A tryptophan sat at one edge of the binding site on UDP-2,3-diacylglucosamine hydrolase from Neisseria meningitidis. Around it lay a mostly helical surface of leucines, isoleucines and phenylalanines, along with a few arginine and lysine side chains.

Target sequence: MKPAYFISDLHLSEKHPELTALLLRFLRSSAAGQARAVYILGDLFDFWVGDDEVSELNTSVAREIRKLSDKGVAVFFVRGNRDFLIGQDFCRQAGMTLLPDYSVLDLFGCKTLICHGDTLCTDDRAYQRFRKIVHRKRLQKLFLMLPLKWRTRLATKIRRVSKMEKQVKPADIMDVNAAFTARQVRAFGAERLIHGHTHREHIHHENGFTRIVLGDWHNDYASILRVDGDGAVFVPLEKY

The starting minibinder, 64 residues long, met this surface with its first helix, the loop before it and its second strand.

Starting sequence: DKIRYVFDFDLNSFNYFFYYFVIPSYVYAELSSKYDLVYLEIKEYKDDDGDDRVKLIFEFKKRR

This is the structural model for those sequences.
């Protein structure tokens, strides 16, 4: 049976080409080419201001994902808090299917809820208010009417302020809320949850479900989860 | 033939996204049918009392 792979929080940027190289190495691997599916659970890019943004970075990433998709590997994308403005045009270019914020998958007979994970951090009330506002489709349409260069300047300021805010917040505020998370898993009827966002790579055995947190990508480390009929395991990139 | 809008806010962590995402979106949507946005400045500064502030400056030019 062909496995499924899950990645998130790569935070690709031109300042960190080593992370792009890690992604390309995975996408070109035999394992990825023989996969049932690859799921990207958000924050593929560090920064996204609209599908009309053309750069060598996003063009090359789209091309390499397209090559994988053209081999018959299904590729799915869930928007993260850094790249929530990725839309249908980029996903079509890359050969990816854009998924809603929450999806339930049947992975080898295991009902699995997937999301980016930012909505699970309900203790960060300022972020949740921000998210509720900027995820309104009508407001996103208005923002995307702005010329690209002005959107870029505004988004750069938003990102700088957001980084400063996180430096002063306690670490436990930045984690998922356990009670809310359990309610979401139960509401979707899932046995397992796979999410990113918190960067706390781990497999948790919660009461009544397994919660798998995808790690972030950094320096020479790529957090890649393989799921098959035997279970779920993080596999080092050198083994692909 | 130029229109200039200046918004000056008390800078705080809970409102930054509103000022940098929401307000520019509505300002542009209101004017973009007849005007081109030709200049946008975002200036963070301290006022005379030492309070952090942000100034958003928009300049529009009527489309020919």
């Amino acid at each position: 049976m062909k496995p499924a792979y899950f990645i998130s929080d790569l935070h690709l940027s031109e300042k960190h080409p080593e992370l792009t190289a890690l992604l390309l190495r995975f996408l070109r691997s035999s394992a990825a080419g023989q996969a049932r599916a690859v799921y990207i659970l958000g924050d593929l890019f560090d920064f996204w201001v609209g599908d009309d943004e053309v750069s060598e970075l996003n063009t090359s990433v789209a091309r390499e994902i397209r090559k994988l998709s053209d081999k018959g590997v299904a590729v799915f994308f869930v928007r993260g808090n850094r790249d929530f403005l990725i839309g249908q045009d980029f996903c079509r270019q890359a050969g990816m299917t854009l998924l809603p914020d929450y999806s339930v998958l049947d992975l080898f007979g295991c009902k699995t809820l997937i999301c980016h994970g930012d909505t699970l951090c309900t203790d960060d009330r300022a972020y949740q208010r921000f998210r509720k506002i900027v995820h309104r489709k009508r407001l996103q349409k208005l923002f995307l009417m702005l010329p690209l260069k002005w959107r870029t300047r505004l988004a750069t300021k938003i990102r700088r302020v957001s980084k400063m805010e996180k430096q002063v917040k306690p670490a436990d505020i930045m984690d998922v809320n356990a009670a809310f998370t359990a309610r979401q898993v139960r509401a979707f009827g899932a046995e397992r949850l796979i999410h990113g966002h918190t960067h706390r790579e781990h497999i948790h055995h919660e009461n009544g479900f397994t919660r798998i947190v995808l790690g972030d990508w950094h320096n020479d480390y790529a957090s890649i989860l393989r799921v098959d009929g035997d279970g779920a395991v993080f596999v080092p990139l050198e083994k692909y | 033939d130029k229109i200039r809008y200046v918004f000056d806010f008390d800078l705080n962590s809970f409102n930054y996204f509103f000022y940098y995402f929401v307000i520019p979106s509505y300002v542009y949507a209101e004017l973009s049918s007849k005007y081109d946005l030709v200049y946008l400045e975002i200036k963070e500064y301290k006022d005379d009392d030492g309070d952090d502030r942000v100034k958003l400056i928009f300049e529009f030019k009527k489309r020919r």

All structures were computed, and the effect of each edit was judged from the predicted interface rather than measured. Each trial began from the working design, the best one so far, and only improvements were carried forward.

## Trial 1: Y28T

Binder Y28, in the helix, rested against target M145, L146 and P147. Y28T left a far weaker predicted binder, with no reliable placement on the target. Threonine was probably too short to cover this nonpolar patch as the ring had.

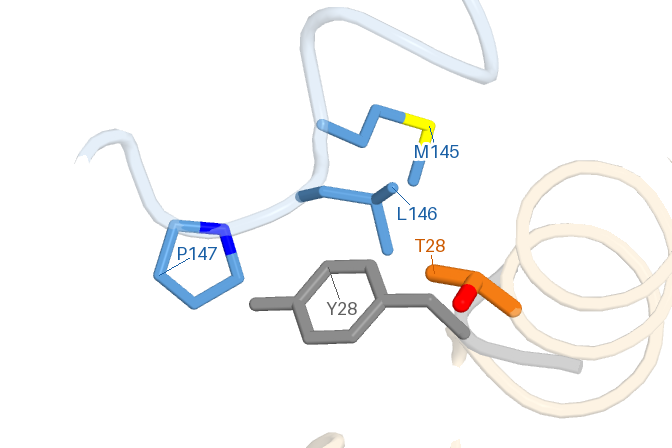
Y28T beside target M145, L146 and P147, with the old side chain gray, the new one orange and target residues blue. The close-ups each come from a single predicted structure, whose polar contacts are dashed; a bond that most other predictions lack is treated as absent in the text.

## Trial 2: S13R and I42W

Binder loop residue S13 touched target E165, and strand residue I42 touched target L154 and K157. With S13R and I42W, the binder was predicted to bind about equally well. R13 formed salt bridges to target D124 and E165, and W42 added target R153. Repulsion between R13 and target K169 may have offset these gains.

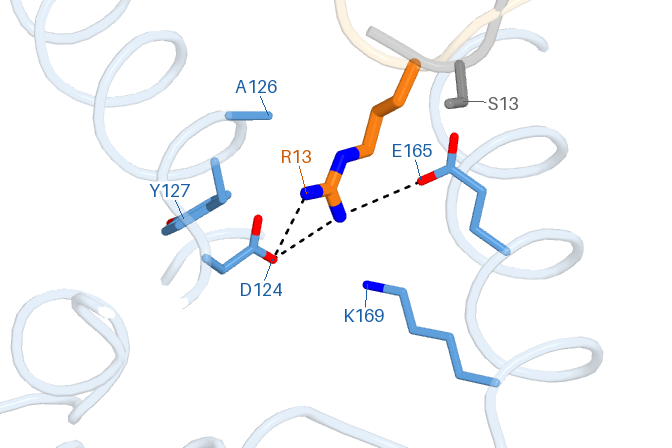
S13R with target D124, A126, Y127, E165 and K169.

## Trial 3: S32G

Binder S32, in the helix, only grazed target M145. S32G probably loosened predicted binding. G32 made no lasting contact, and glycine's flexibility may have destabilized the helix.

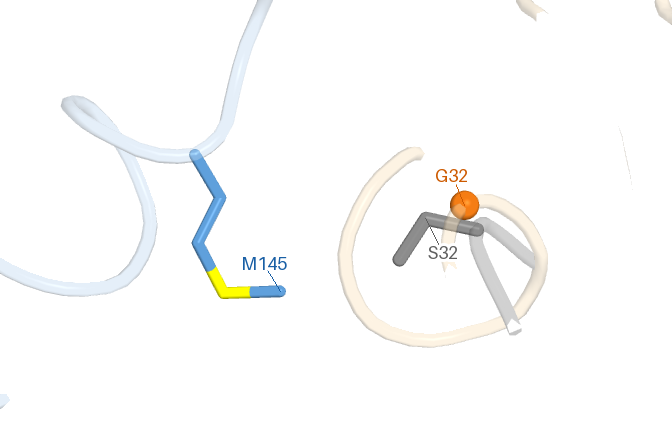
S32G beside target M145.

## Trial 4: E44F

Binder E44, on the strand, formed a salt bridge with target K157. E44F probably left a weaker binder in the prediction. F44 leaned on target V161 instead, which perhaps did not repay the lost charge pair.

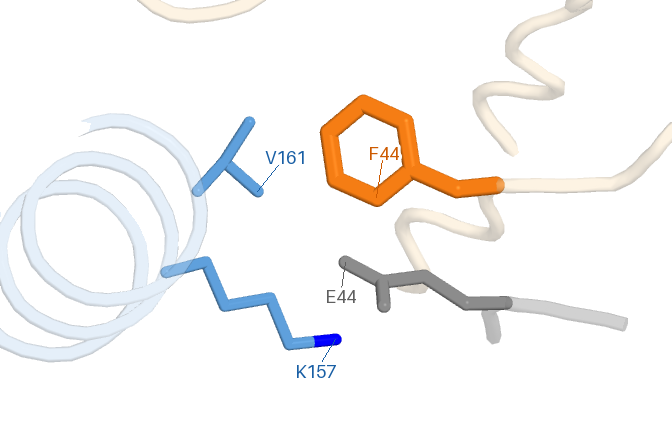
E44F with target K157 and V161.

## Trial 5: E41D and D52L

Neither E41, on the binder's second strand, nor D52, on its third, had a steady target partner. With E41D and D52L, the binder was predicted to bind far better, and it became the working design. D41 formed salt bridges with target R153 and K157, while L52 lay against target M164 and V168. A better-placed acid and new nonpolar contact could both have helped, but neither edit was tested alone.

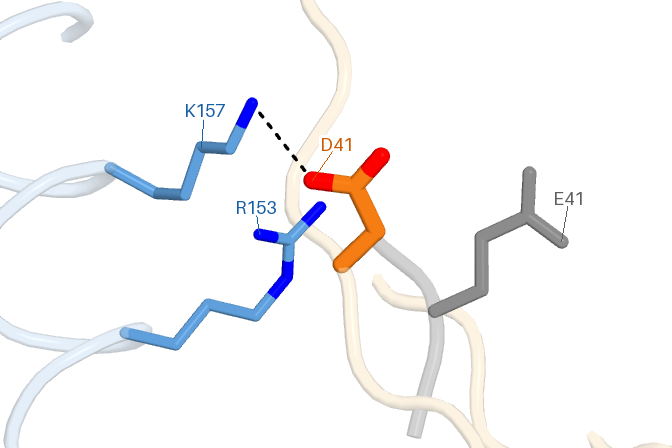
E41D with target R153 and K157.

## Trial 6: F17A, F18R and Y39D

In the binder's helix, F17 had touched target F130 at the outset, and F18 had no steady partner. Y39, on the strand, brushed target W150. Together, F17A, F18R and Y39D made predicted binding far looser. No dependable complex emerged, so contacts could not show which edit was responsible.

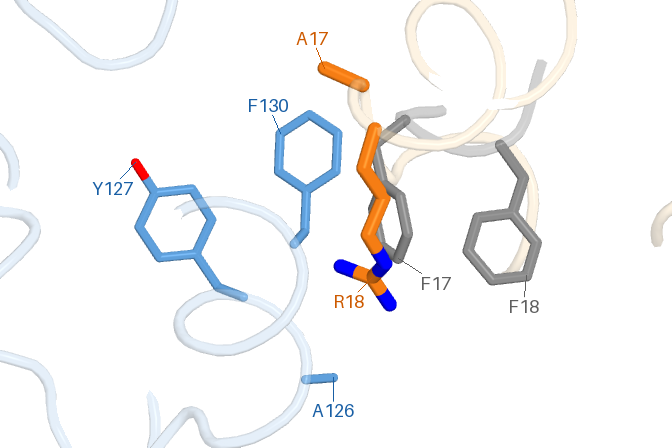
F17A and F18R near target A126, Y127 and F130, with the old binder laid onto the new pose.

## Trial 7: Y16E

Binder Y16, in the helix, touched target V161, S162 and E165, hydrogen bonding to E165 and the V161 backbone. Y16E left a stronger predicted binder and joined the working design. E16 touched target I158, and binder F14 gained target I158 and V161. Removing the ring may have let its neighbor settle onto this nonpolar surface, outweighing the lost hydrogen bonds.

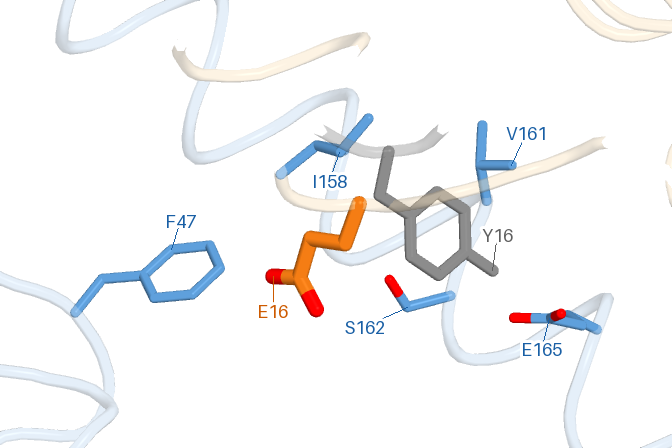
Y16E with target F47, I158, V161, S162 and E165.

## Trial 8: S25T

Binder S25, in the helix, lay against target L142 and F143. With S25T, the binder was expected to bind about as well as before. T25 kept the same partners, so its extra methyl group apparently added little.

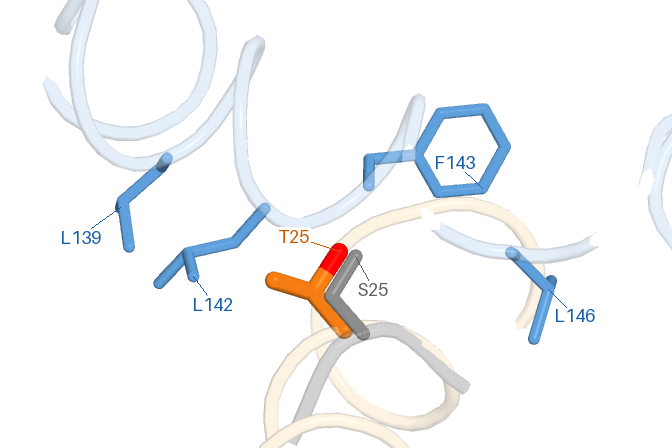
S25T with target L139, L142, F143 and L146.

## Trial 9: F14W and I42E

Binder loop residue F14 touched target I158, V161, S162 and E165, while I42 touched target K157 and I158. F14W with I42E left the binder holding far less tightly in the prediction, without a trustworthy pose. Tryptophan may have crowded the loop, or glutamate may have been poorly suited to a largely nonpolar contact.

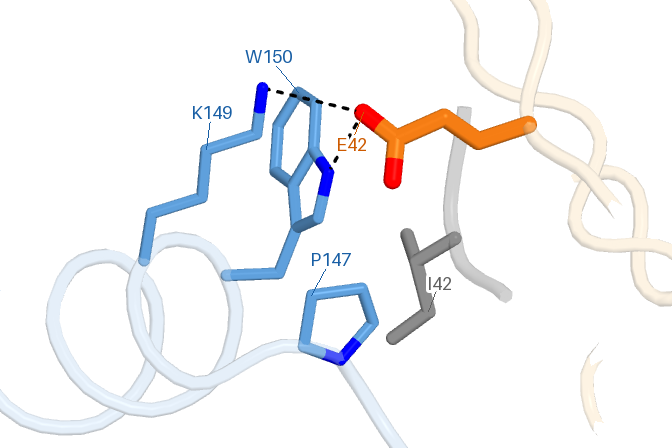
I42E near target P147, K149 and W150, with the old binder laid onto the new pose.

## Trial 10: E16S and D41Y

Binder E16 touched target I158, and D41 paired with target R153 and K157. E16S and D41Y gave a far weaker predicted binder that could not be placed reliably. Losing the salt bridges was a plausible cause, though E16S may have contributed.

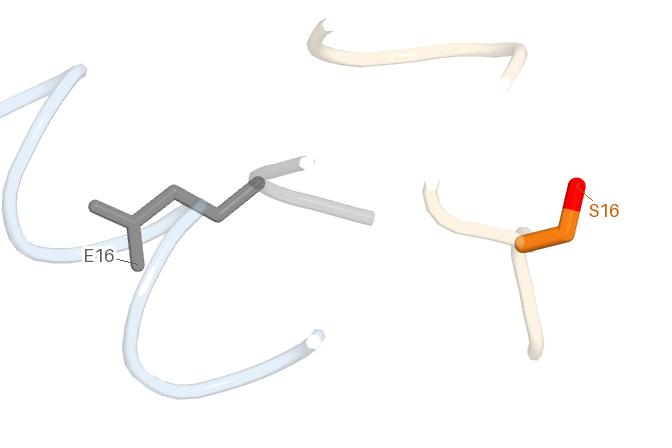
E16S, with the old binder laid onto the new pose and no target residue near enough to draw.

## Trial 11: L11V and Y20L

Binder loop residue L11 touched target M164, E165 and V168, and helix residue Y20 touched target F143, L154, A155 and I158. With L11V and Y20L, predicted binding was about equally good. V11 lost target V168 and L20 lost target F143, but these smaller nonpolar side chains apparently preserved enough contact.

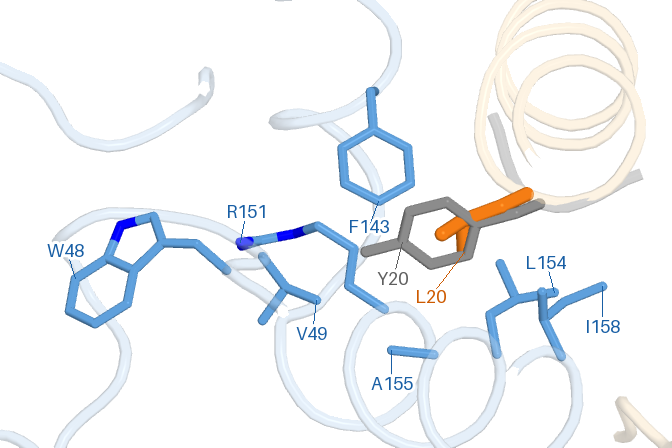
Y20L among target residues including F143, L154, A155 and I158.

## Trial 12: F14N, F17A and S25T

Binder F14 lay on the patch around target V161, F17 now touched target Y127 and V134, and S25 touched target L142 and F143. F14N, F17A and S25T left modelled binding about as tight. N14 made a backbone hydrogen bond with target R129, A17 met target F130 and I133, and T25 added target L139. These contacts may have compensated for losing two rings.

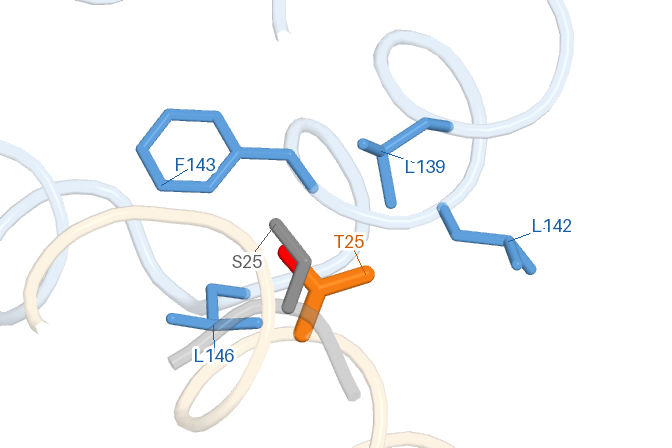
S25T beside target L139, L142, F143 and L146.

## Trial 13: V22M and Y28E

In the binder's helix, V22 skimmed target I133 and L139, and Y28 covered target M145, L146 and P147. V22M and Y28E left a far weaker predicted binder with no convincing pose. As with Y28T, losing the ring was the likely cause, although the share of V22M was unknown.

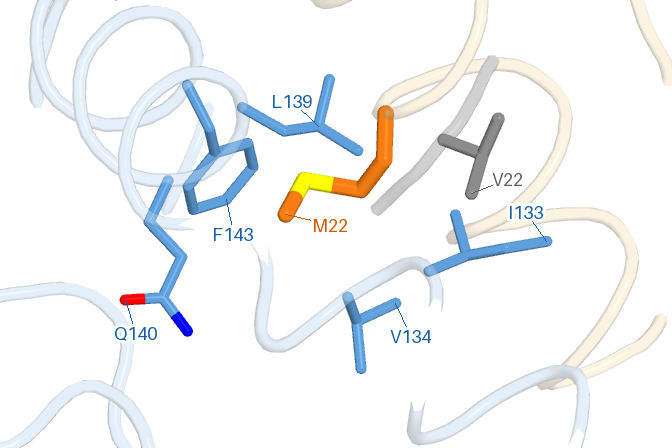
V22M with target I133, V134, L139, Q140 and F143.

## Trial 14: F17A, S25T and Y39D

Binder F17 touched target Y127 and V134, S25 touched target L142 and F143, and Y39 grazed target W150. With F17A, S25T and Y39D, the binder was predicted to bind better, and all three entered the working design.

The pose shifted: A17 met target F130 and I133, T25 added target L139, and D39 formed a salt bridge with target R153. A closer helix fit and the new charge pair may have acted together. Since F17A and Y39D were acceptable here, suspicion for trial 6 fell on F18R.

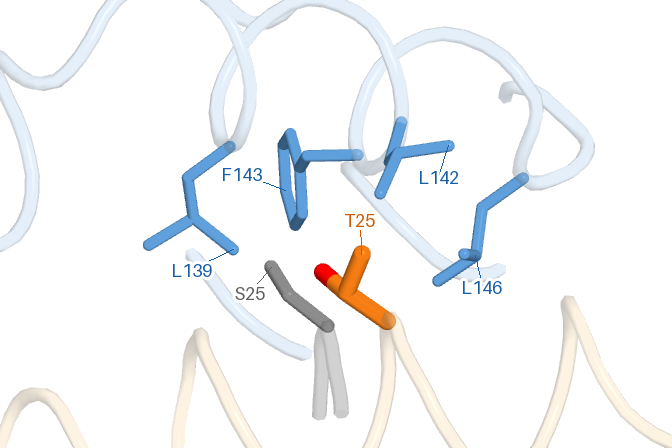
S25T near target L139, L142, F143 and L146.

## Trial 15: E16Y, F21W and L37D

Binder E16 touched target F130, and helix residue F21 sat among target V134, L139, Q140 and F143. Strand residue L37 lay against target W150 and made a backbone hydrogen bond to it. E16Y, F21W and L37D probably made predicted binding less tight. Y16 and W21 both reached more target residues, but D37 lost hold of the target tryptophan, which may have outweighed those gains.

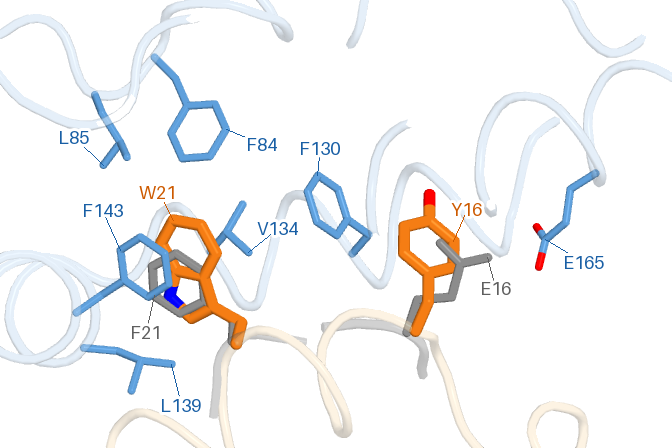
F21W and E16Y with target F84, L85, F130, V134, L139, F143 and E165.

## Trial 16: F18R and S32R

Neither F18 nor S32 in the binder's helix had steady target contact. F18R and S32R left a far weaker predicted binder. R18 found no partner and R32 only brushed target M145, so their contacts did not explain the loss. F18 may have supported the binder's own fold, though F18R was never tested alone.

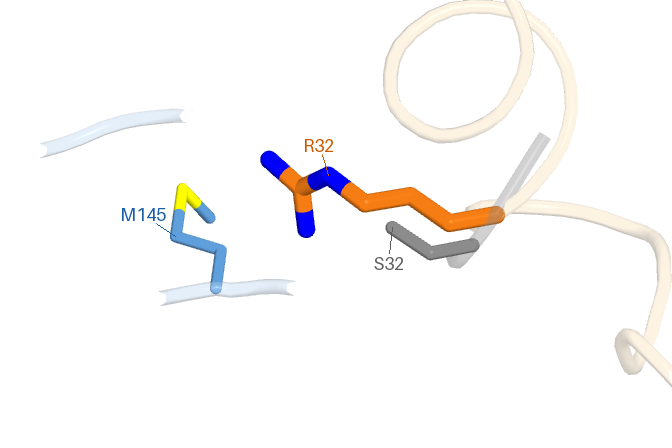
S32R beside target M145.

## Trial 17: N15F

Binder N15, in the loop, hydrogen bonded to the backbone of target A126 and touched target R129, F130 and I133. With N15F, the binder was predicted to bind far worse. F15 held no steady contact, probably because a bulky nonpolar ring could replace neither the fit nor the hydrogen bonding of the small amide.

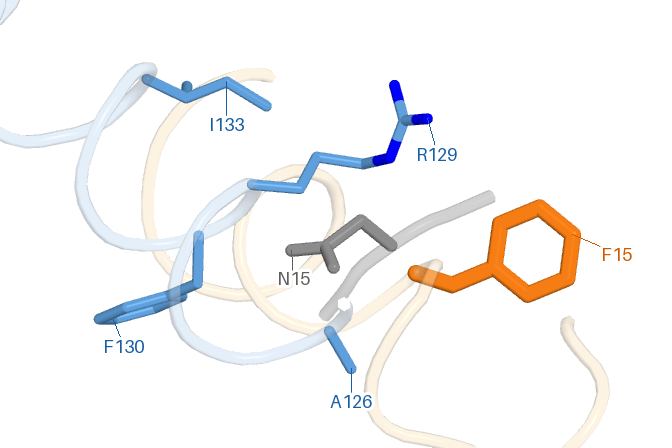
N15F with target A126, R129, F130 and I133.

## Trial 18: F14N

Binder F14 no longer had a steady target partner in the working design. F14N left predicted binding less tight. N14 only grazed target A126 and R129, while binder N15 lost its hydrogen bond to target A126. In this pose, F14 may have helped position its neighbor.

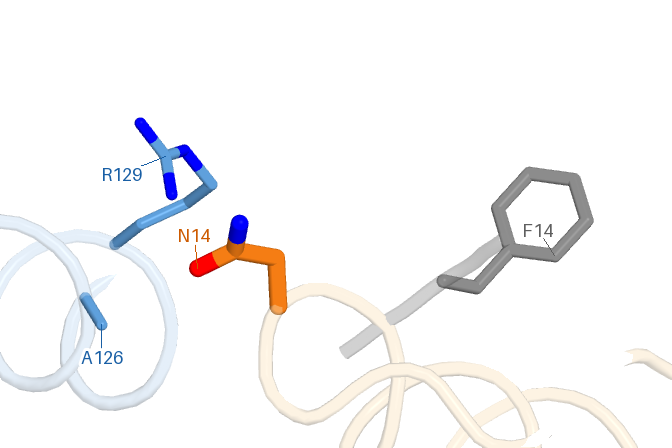
F14N near target A126 and R129, with the old binder laid onto the new pose.

## What the target favored

The best design came from trial 14 and carried Y16E, F17A, S25T, Y39D, E41D and D52L. It had a confidently modelled interface and was predicted to bind far better than the start.

Final sequence: DKIRYVFDFDLNSFNEAFYYFVIPTYVYAELSSKYDLVDLDIKEYKDDDGDLRVKLIFEFKKRR

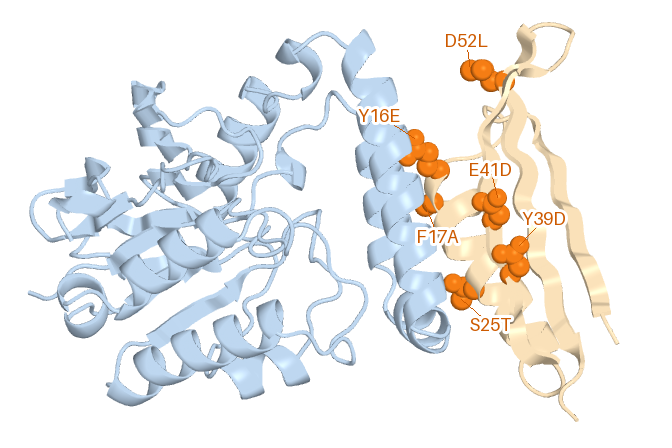
The final complex, with the target pale blue, the binder pale orange and side chains changed from the start as orange spheres.

The predictions favored a binder helix presenting large hydrophobic side chains: an aromatic ring at 28 over target M145 to P147, F21 against target L139 and F143, and tyrosine or leucine at 20 against target I158. Small residues sufficed at binder positions 17 and 25, glutamate was preferred to tyrosine at 16, and asparagine at 15 supplied a hydrogen bond to the target backbone.

Along the binder strand, they favored designs with nonpolar L37, L40 and I42 across target W150 and L154, and aspartates at 39 and 41 facing target R153 and K157, though each aspartate arrived with other edits.

They disfavored removing the binder's ring at 28, adding one at 15 and, in the final pose, replacing F14 with asparagine. Glycine at 32 and phenylalanine at 44 were probably unfavorable, and arginine at 18 remained suspect. Adding contacts did not reliably improve predicted binding, and residues with no target contact were not always free to change.